Researcher: The target is the Gram-negative pili assembly chaperone domain protein from Sutterella sp. KLE1602: MTLQKALVAGVLSLLLTASQASSGGFQLDRSRVLFEEGKTSVSFGVSNHYDAPALAKASVMNFDGTPSTAFASSPSIFQIPPKSTSQAQVVLLEQLPQDRESVFWLRVTTILANGNKAEQGNTIEFALAQRIKLFYRPKGLDEKCSGAAEQIRWEPTKTGIKAVNPSKVSMSLVNLKSSAKTFPIKDIVLPLSEKEWKLDVKPRDIVSFSYIDELGNHVEVPLNQK

The starting nanobody, numbered sequentially, is: QVQLQESGGGLVQPGGSLRLSCTASESLLSFVNVGWYRQISGKERELVARINFLGDSTDYSDSVKGRFTITRDNTKNTVYLQMNSLKRGDTAVYYCNALLLLDDGARNIWGQGTQVTVSS

The two are predicted to dock like this:
Amino acid sequence: MTLQKALVAGVLSLLLTASQASSGGFQLDRSRVLFEEGKTSVSFGVSNHYDAPALAKASVMNFDGTPSTAFASSPSIFQIPPKSTSQAQVVLLEQLPQDRESVFWLRVTTILANGNKAEQGNTIEFALAQRIKLFYRPKGLDEKCSGAAEQIRWEPTKTGIKAVNPSKVSMSLVNLKSSAKTFPIKDIVLPLSEKEWKLDVKPRDIVSFSYIDELGNHVEVPLNQK
Amino acid sequence: QVQLQESGGGLVQPGGSLRLSCTASESLLSFVNVGWYRQISGKERELVARINFLGDSTDYSDSVKGRFTITRDNTKNTVYLQMNSLKRGDTAVYYCNALLLLDDGARNIWGQGTQVTVSS
């Protein structure tokens, strides 16, 4: 076993745990929450990698950033002991549309109990707000991200470009590529909706785009010009 | 709106005792920490004592260590500052402060203050 083999094992461990920051940080156990119809709740975990206890507050926002009435976190405020993970649930409270996917945000704000003291006698602890996508998917939509991706239309606008999503599922876009440049767009196009960006690119110049699917996979889609 | 209400200030002789109370309009479990600051006339506001949301960590300024004790009662949403062996130098306006955890950050909430006067 050479240093290269030990380094490869270490690199794989670092790659798998790089987002977990073992010496410090707060980490959600997933990059998104899929809430399937028929569930009453979905659990998620929040890890505290610090040596001090933390307090967390979890809330659900509508896609536009306003507070949601459709979901709540239970508990909404909870402790995370040092070097441990605490669990909470997203709970569905209202009926949602059954003819399309609905998209929300789960926000988790965390702070250490023993933050730094302020120079003037005020103690200000730094809070970390993290936001991940929360997707509600009705049964019987017989449509997946891959099918939705095939239906996306790219159209010019006066100031840039838009994506038209005629499908019943949302598209979590990552980037758009021309032969000359990659445009990071990191945005969601809701079902039966469209989204516009001020980008210097025409639809005919697009070679591909990329999205994140239900499982969190990064998928590149070549554009068929026919 | 979250509010903090102080009480228990007053006039006391050197060597005497007072107990300050700070009652929150919401559960103390929403606060990362709760503390007492004071402003001595002509000086900037300074930390006196602070207690975290678990009650397992307290901070005291050196000038009050051994004389003041901070405690919390979650069932009454109240934090107390027991002040013993008071000195003329403890004369100040005492403010309750709490660090409220919000959906999108944290915010300091201040009470109105209560006067403590140590005088013969």

Modeller: The structures and binding effects here are model predictions, and experiments might show otherwise.

Researcher: The first step mutates the binder from R to K at position 50 and L to I at 102. What happens to binding?

Modeller: Predicted binding stays about level, so the start remains the incumbent. In CDR2, R50 grazes target K117, while lysine finds no lasting partner. Either side chain at 102, in CDR3, only brushes target K57 and T109.

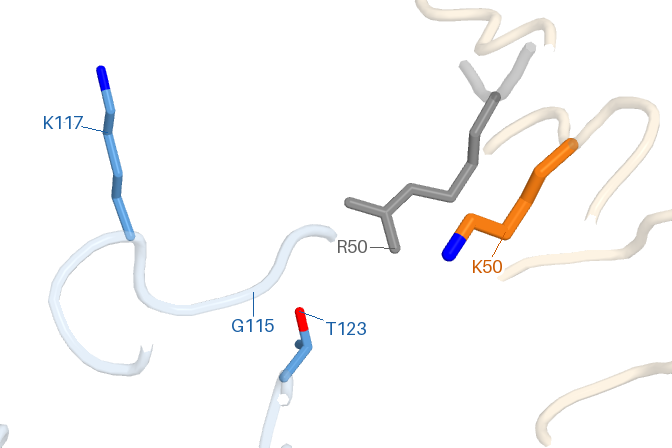
R to K at binder position 50 near target K117 and T123, with old side chains gray, new ones orange and target residues blue. Each close-up shows one of several predicted models, with close polar atoms joined by dashes; the text counts only contacts that most of the models share.

Researcher: Is a binder with L to H at 99 and G to Q at 105 stronger or weaker?

Modeller: Much weaker in the prediction, with no reliable pose. In CDR3, L99 rests against target E125 and G105 skims target T109 and A127. Either lost hydrophobic packing or added bulk could be responsible.

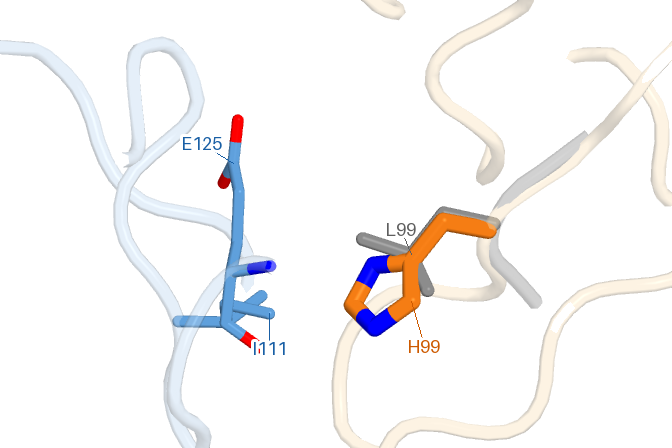
L to H at 99, overlaid on the earlier pose, with target I111 and E125.

Researcher: How would L to I at 29 change the interaction?

Modeller: It is predicted to strengthen it, and this becomes the incumbent. Both isomers at this CDR1 position lightly touch target L55 and I77, so the contacts don't explain the gain.

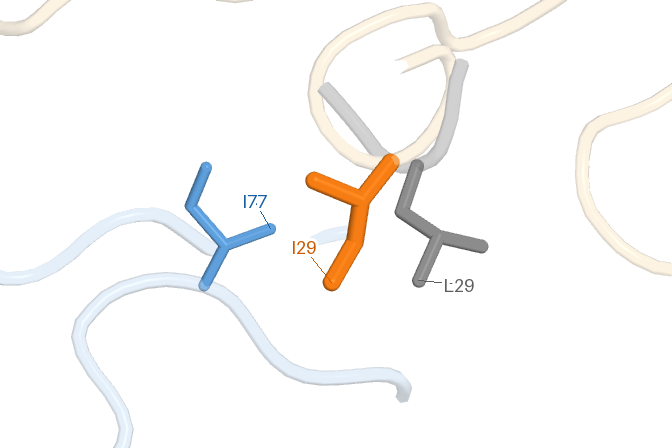
L to I at 29, with target I77.

Researcher: Would R to S at 107 outcompete the incumbent?

Modeller: No, it is expected to lose. Neither side chain at this CDR3 position holds on to the target, so any role for the arginine is probably indirect.

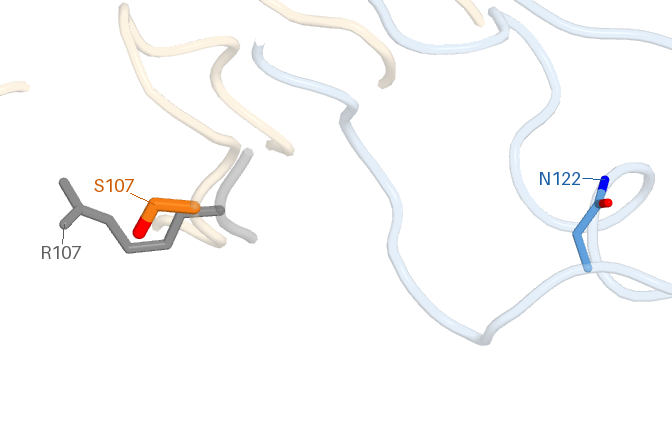
R to S at 107, with target N122.

Researcher: How do F to Q at 53 and D to K at 103 look?

Modeller: Poor: modelled binding deteriorates sharply, leaving no trustworthy pose. In CDR2, F53 lies against target P53, A54, L55, Q79 and A113. In CDR3, D103 forms a salt bridge with target K57 and backbone hydrogen bonds to target R107 and T109. Lysine could repel K57, but the aromatic ring disappears too, so neither mutation can be singled out.

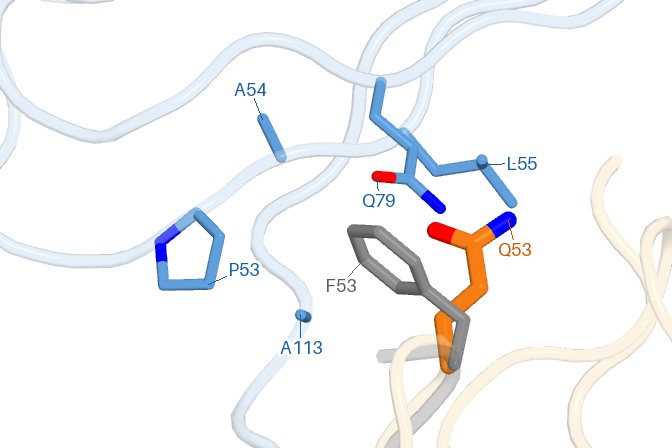
F to Q at 53, overlaid on the earlier pose, with target P53, L55 and Q79.

Researcher: Is binding diminished with L to S at 102?

Modeller: Yes, it is predicted to be. Serine keeps the faint contacts with target K57 and T109, and binder D103 even gains a hydrogen bond to target S59. Since isoleucine seemed tolerated earlier, hydrophobic bulk here may support the loop.

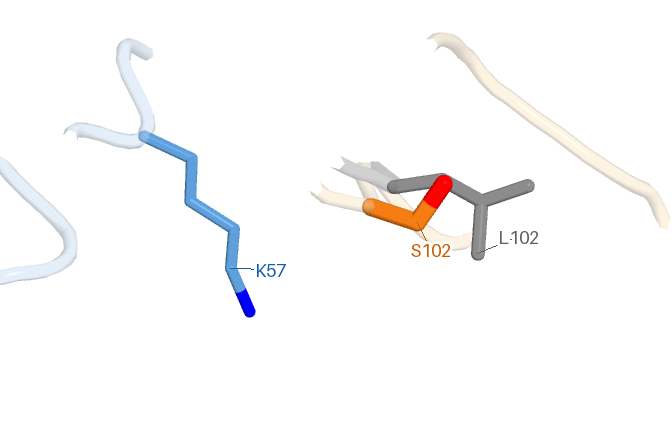
L to S at 102, with target K57.

Researcher: What happens with G to R at 55 and D to G at 56?

Modeller: Computed binding increases, and both are carried forward. Neither original CDR2 residue engages the target. The new R55 leans on target P53, while G56 stays unengaged. Binder L54 picks up target A54, L55 and A113, as binder F53 lets go of target P53, A54 and L55. The loop appears to resettle, though the credit can't be divided.

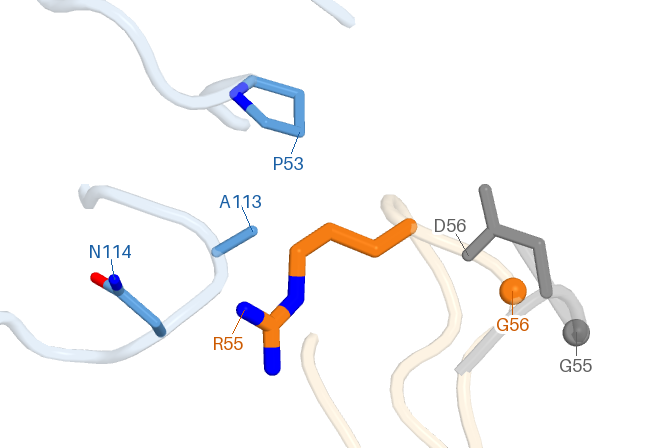
G to R at 55 and D to G at 56, old binder overlaid on the new pose, with target P53 and A113.

Researcher: Is R to F at 55 a stronger binder or a weaker one?

Modeller: A far weaker one, as modelled. The ring extends contact from target P53 to Q79 and A113, while binder V32 gains packing and binder N33 a hydrogen bond. However, binder L54 loses target P53 and A54, and binder I29 loses target I77. A rigid ring may displace neighbours that flexible arginine accommodates.

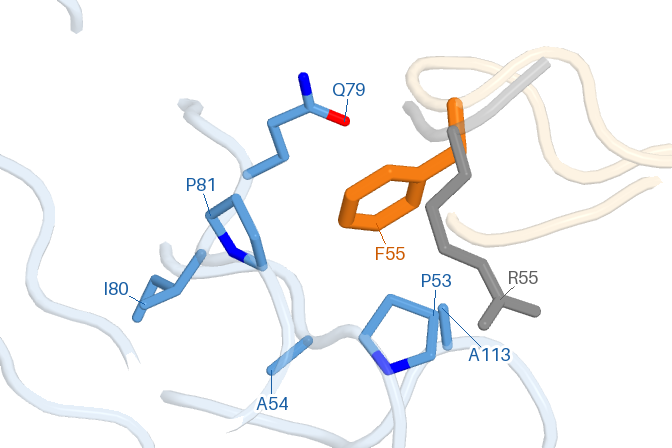
R to F at 55, old binder overlaid on the new pose, with target P53, Q79 and A113.

Researcher: How would N to Y at 33 and L to V at 54 change things?

Modeller: They are expected to strengthen binding, and both join the incumbent. In CDR1, Y33 just reaches target E125, where asparagine had no stable contact. V54 retains leucine's contacts with target P53, A54, L55, Q79 and A113, and binder R55 now reaches A113 too. The smaller valine may fit more snugly, but tyrosine could also contribute.

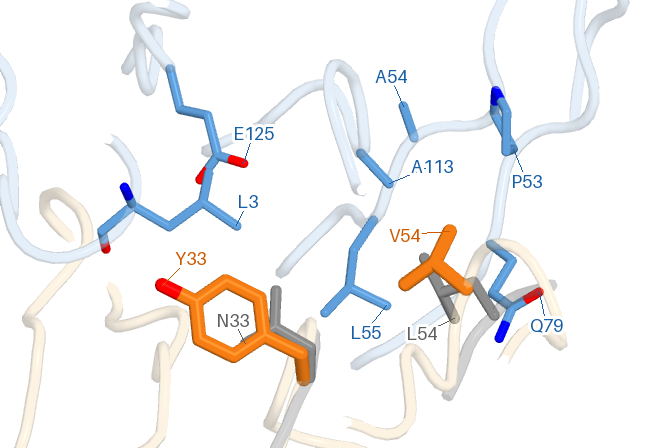
L to V at 54 and N to Y at 33, old binder overlaid on the new pose, with target L55, A113 and E125.

Researcher: Would Y to N at 33 with A to S at 106 outcompete the incumbent?

Modeller: No, it is predicted to lose. Position 33 gives up its light contact with target E125. In CDR3, A106 skims target I111 and A127; serine adds E125, and binder V32 gains I111. Losing the ring or putting a hydroxyl beside nonpolar residues might explain the drop.

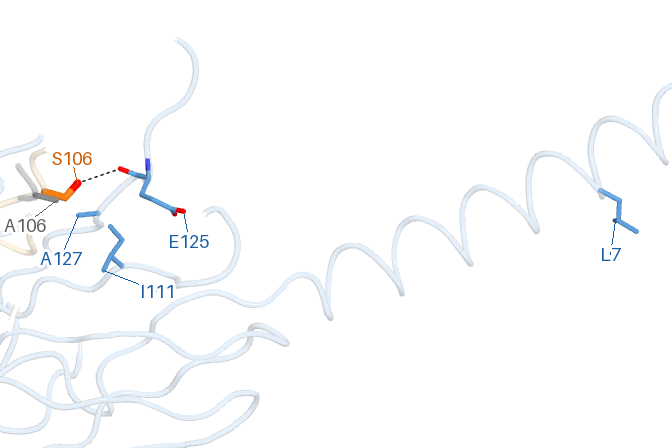
A to S at 106, with target I111, E125 and A127.

Researcher: How do N to W at 52 and D to E at 59 look?

Modeller: Very poor, with predicted binding far lower and no dependable pose. In CDR2, N52 grazes target A113, and D59 grazes target N116 and K117. Both replacements are larger, so crowding against this target loop is plausible.

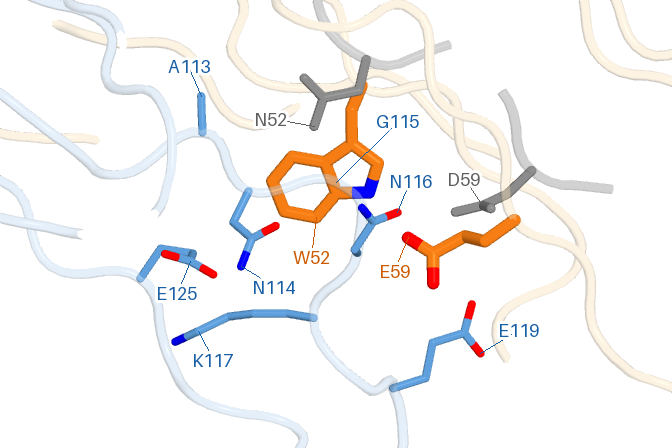
N to W at 52 and D to E at 59, with target A113, N116 and K117.

Researcher: Is binding diminished with L to H at 100 and N to Q at 108?

Modeller: No, it is essentially undiminished in the model, and the incumbent stays. Both CDR3 positions start without lasting target contacts, and only Q108 gains one, a faint touch on target E125.

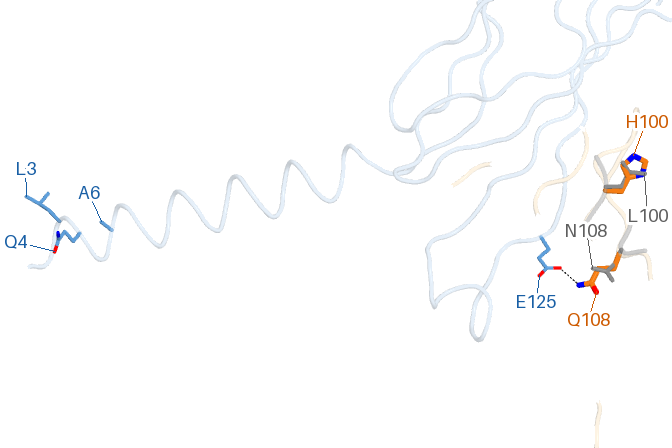
N to Q at 108 and L to H at 100, with target Q4 and E125.

Researcher: What happens with L to N at 99?

Modeller: Predicted binding falls steeply. The packing against target E125 disappears, the pose shifts, and binder R55 loses target P53. Leucine probably anchors the binder against glutamate's nonpolar stem, which also fits the earlier histidine result.

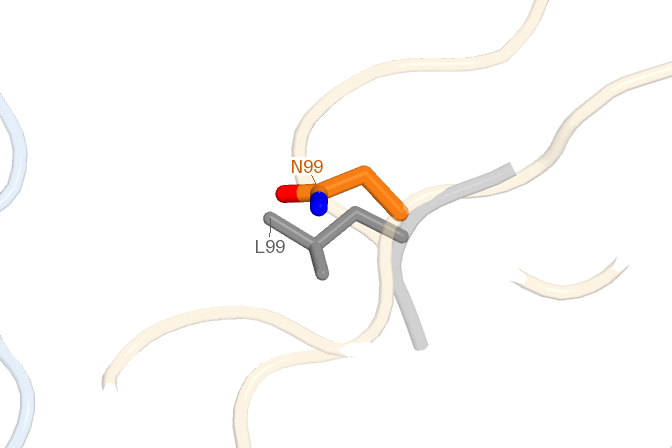
L to N at 99, old binder overlaid on the new pose, with no target residue close enough to draw.

Researcher: Stronger or weaker with V to M at 34 and N to Q at 108?

Modeller: Neither; computed binding is roughly equivalent, so the incumbent holds. Position 34, in CDR1, stays clear of the target either way, and Q108 merely brushes target N122 and T123.

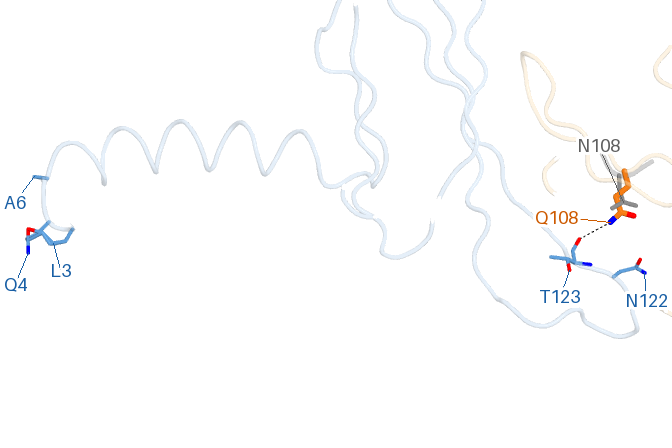
N to Q at 108, with target N122 and T123.

Researcher: How would F to D at 53 and N to S at 108 change the interaction?

Modeller: They are predicted to weaken it. F53's backbone hydrogen bond with target Q79 fades to a slight touch with aspartate, while 108 remains unengaged. The ring may position that backbone, though this pair doesn't isolate it.

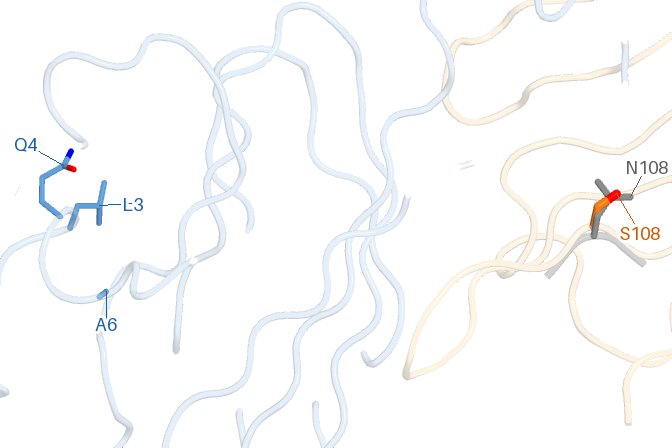
N to S at 108, with target L3, Q4 and A6.

Researcher: Would A to L at 106 outcompete the incumbent?

Modeller: No, it is expected to lose badly. Leucine turns light contacts into packing against target I111, E125, F126 and A127, and binder V32, D59 and D103 gain contacts too. Yet binder V32 loses target A113 and binder V54 loses target Q79. The bulk may lever the binder away from a better fit.

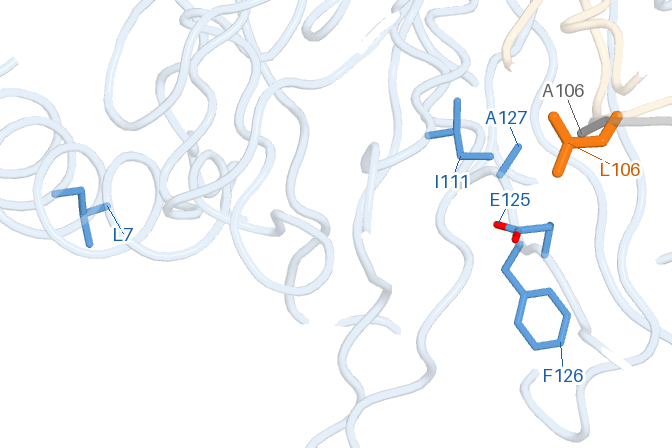
A to L at 106, with target I111, E125, F126 and A127.

Researcher: How do S to Y at 57 and D to N at 103 look?

Modeller: Poor: modelled binding collapses, with no credible pose. Binder S57, in CDR2, has no stable target contact, whereas asparagine at 103 lacks the charge for the salt bridge with target K57. That is the likelier cause, although the bulky tyrosine could also interfere.

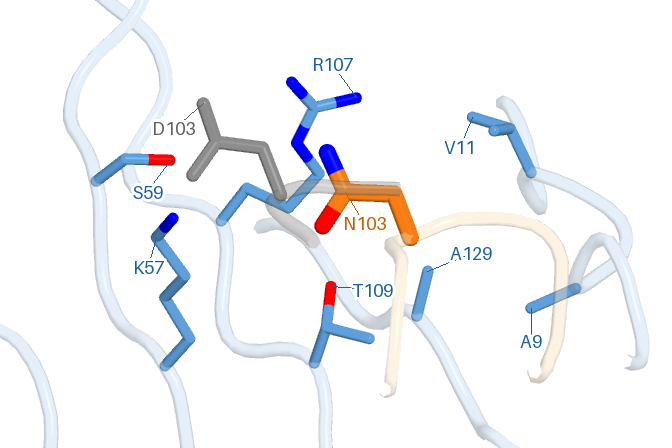
D to N at 103, overlaid on the earlier pose, with target K57, R107 and T109.

Researcher: Which design is best overall?

Modeller: The incumbent, carrying I29, Y33, V54, R55 and G56. It has a confidently modelled interface and is predicted to bind far better than the start: QVQLQESGGGLVQPGGSLRLSCTASESLISFVYVGWYRQISGKERELVARINFVRGSTDYSDSVKGRFTITRDNTKNTVYLQMNSLKRGDTAVYYCNALLLLDDGARNIWGQGTQVTVSS

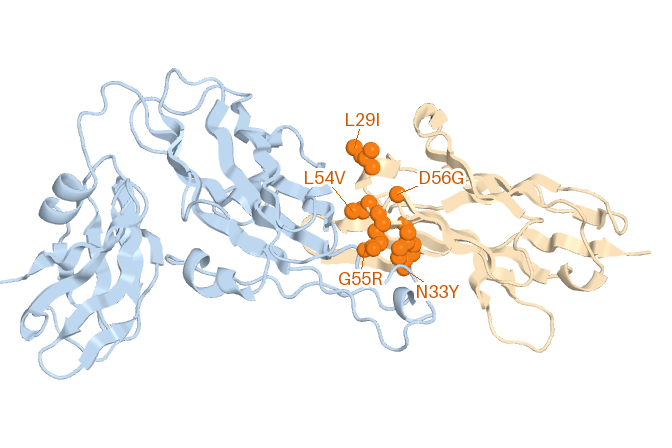
The final complex, target pale blue and binder pale orange, with side chains changed from the start as orange spheres.

Researcher: What does this target want from a binder?

Modeller: The predictions favor hydrophobic side chains on its strands: binder I29 on target I77, V32 on L55 and A113, L101 across L55 to K57 and I111, and L99 against E125. In CDR2, they favor F53 with its backbone bonded to target Q79, a compact V54 on the patch around target L55, and a flexible R55 lying on target P53 and hydrogen-bonding to the backbone of A113. An acidic binder residue at 103, facing target K57, appears important, though it was never changed alone.

They disfavor polar replacements at binder 99 and 102, serine at 107, phenylalanine at 55 and bulk at 106. Added contacts seem to help only when the existing fit survives.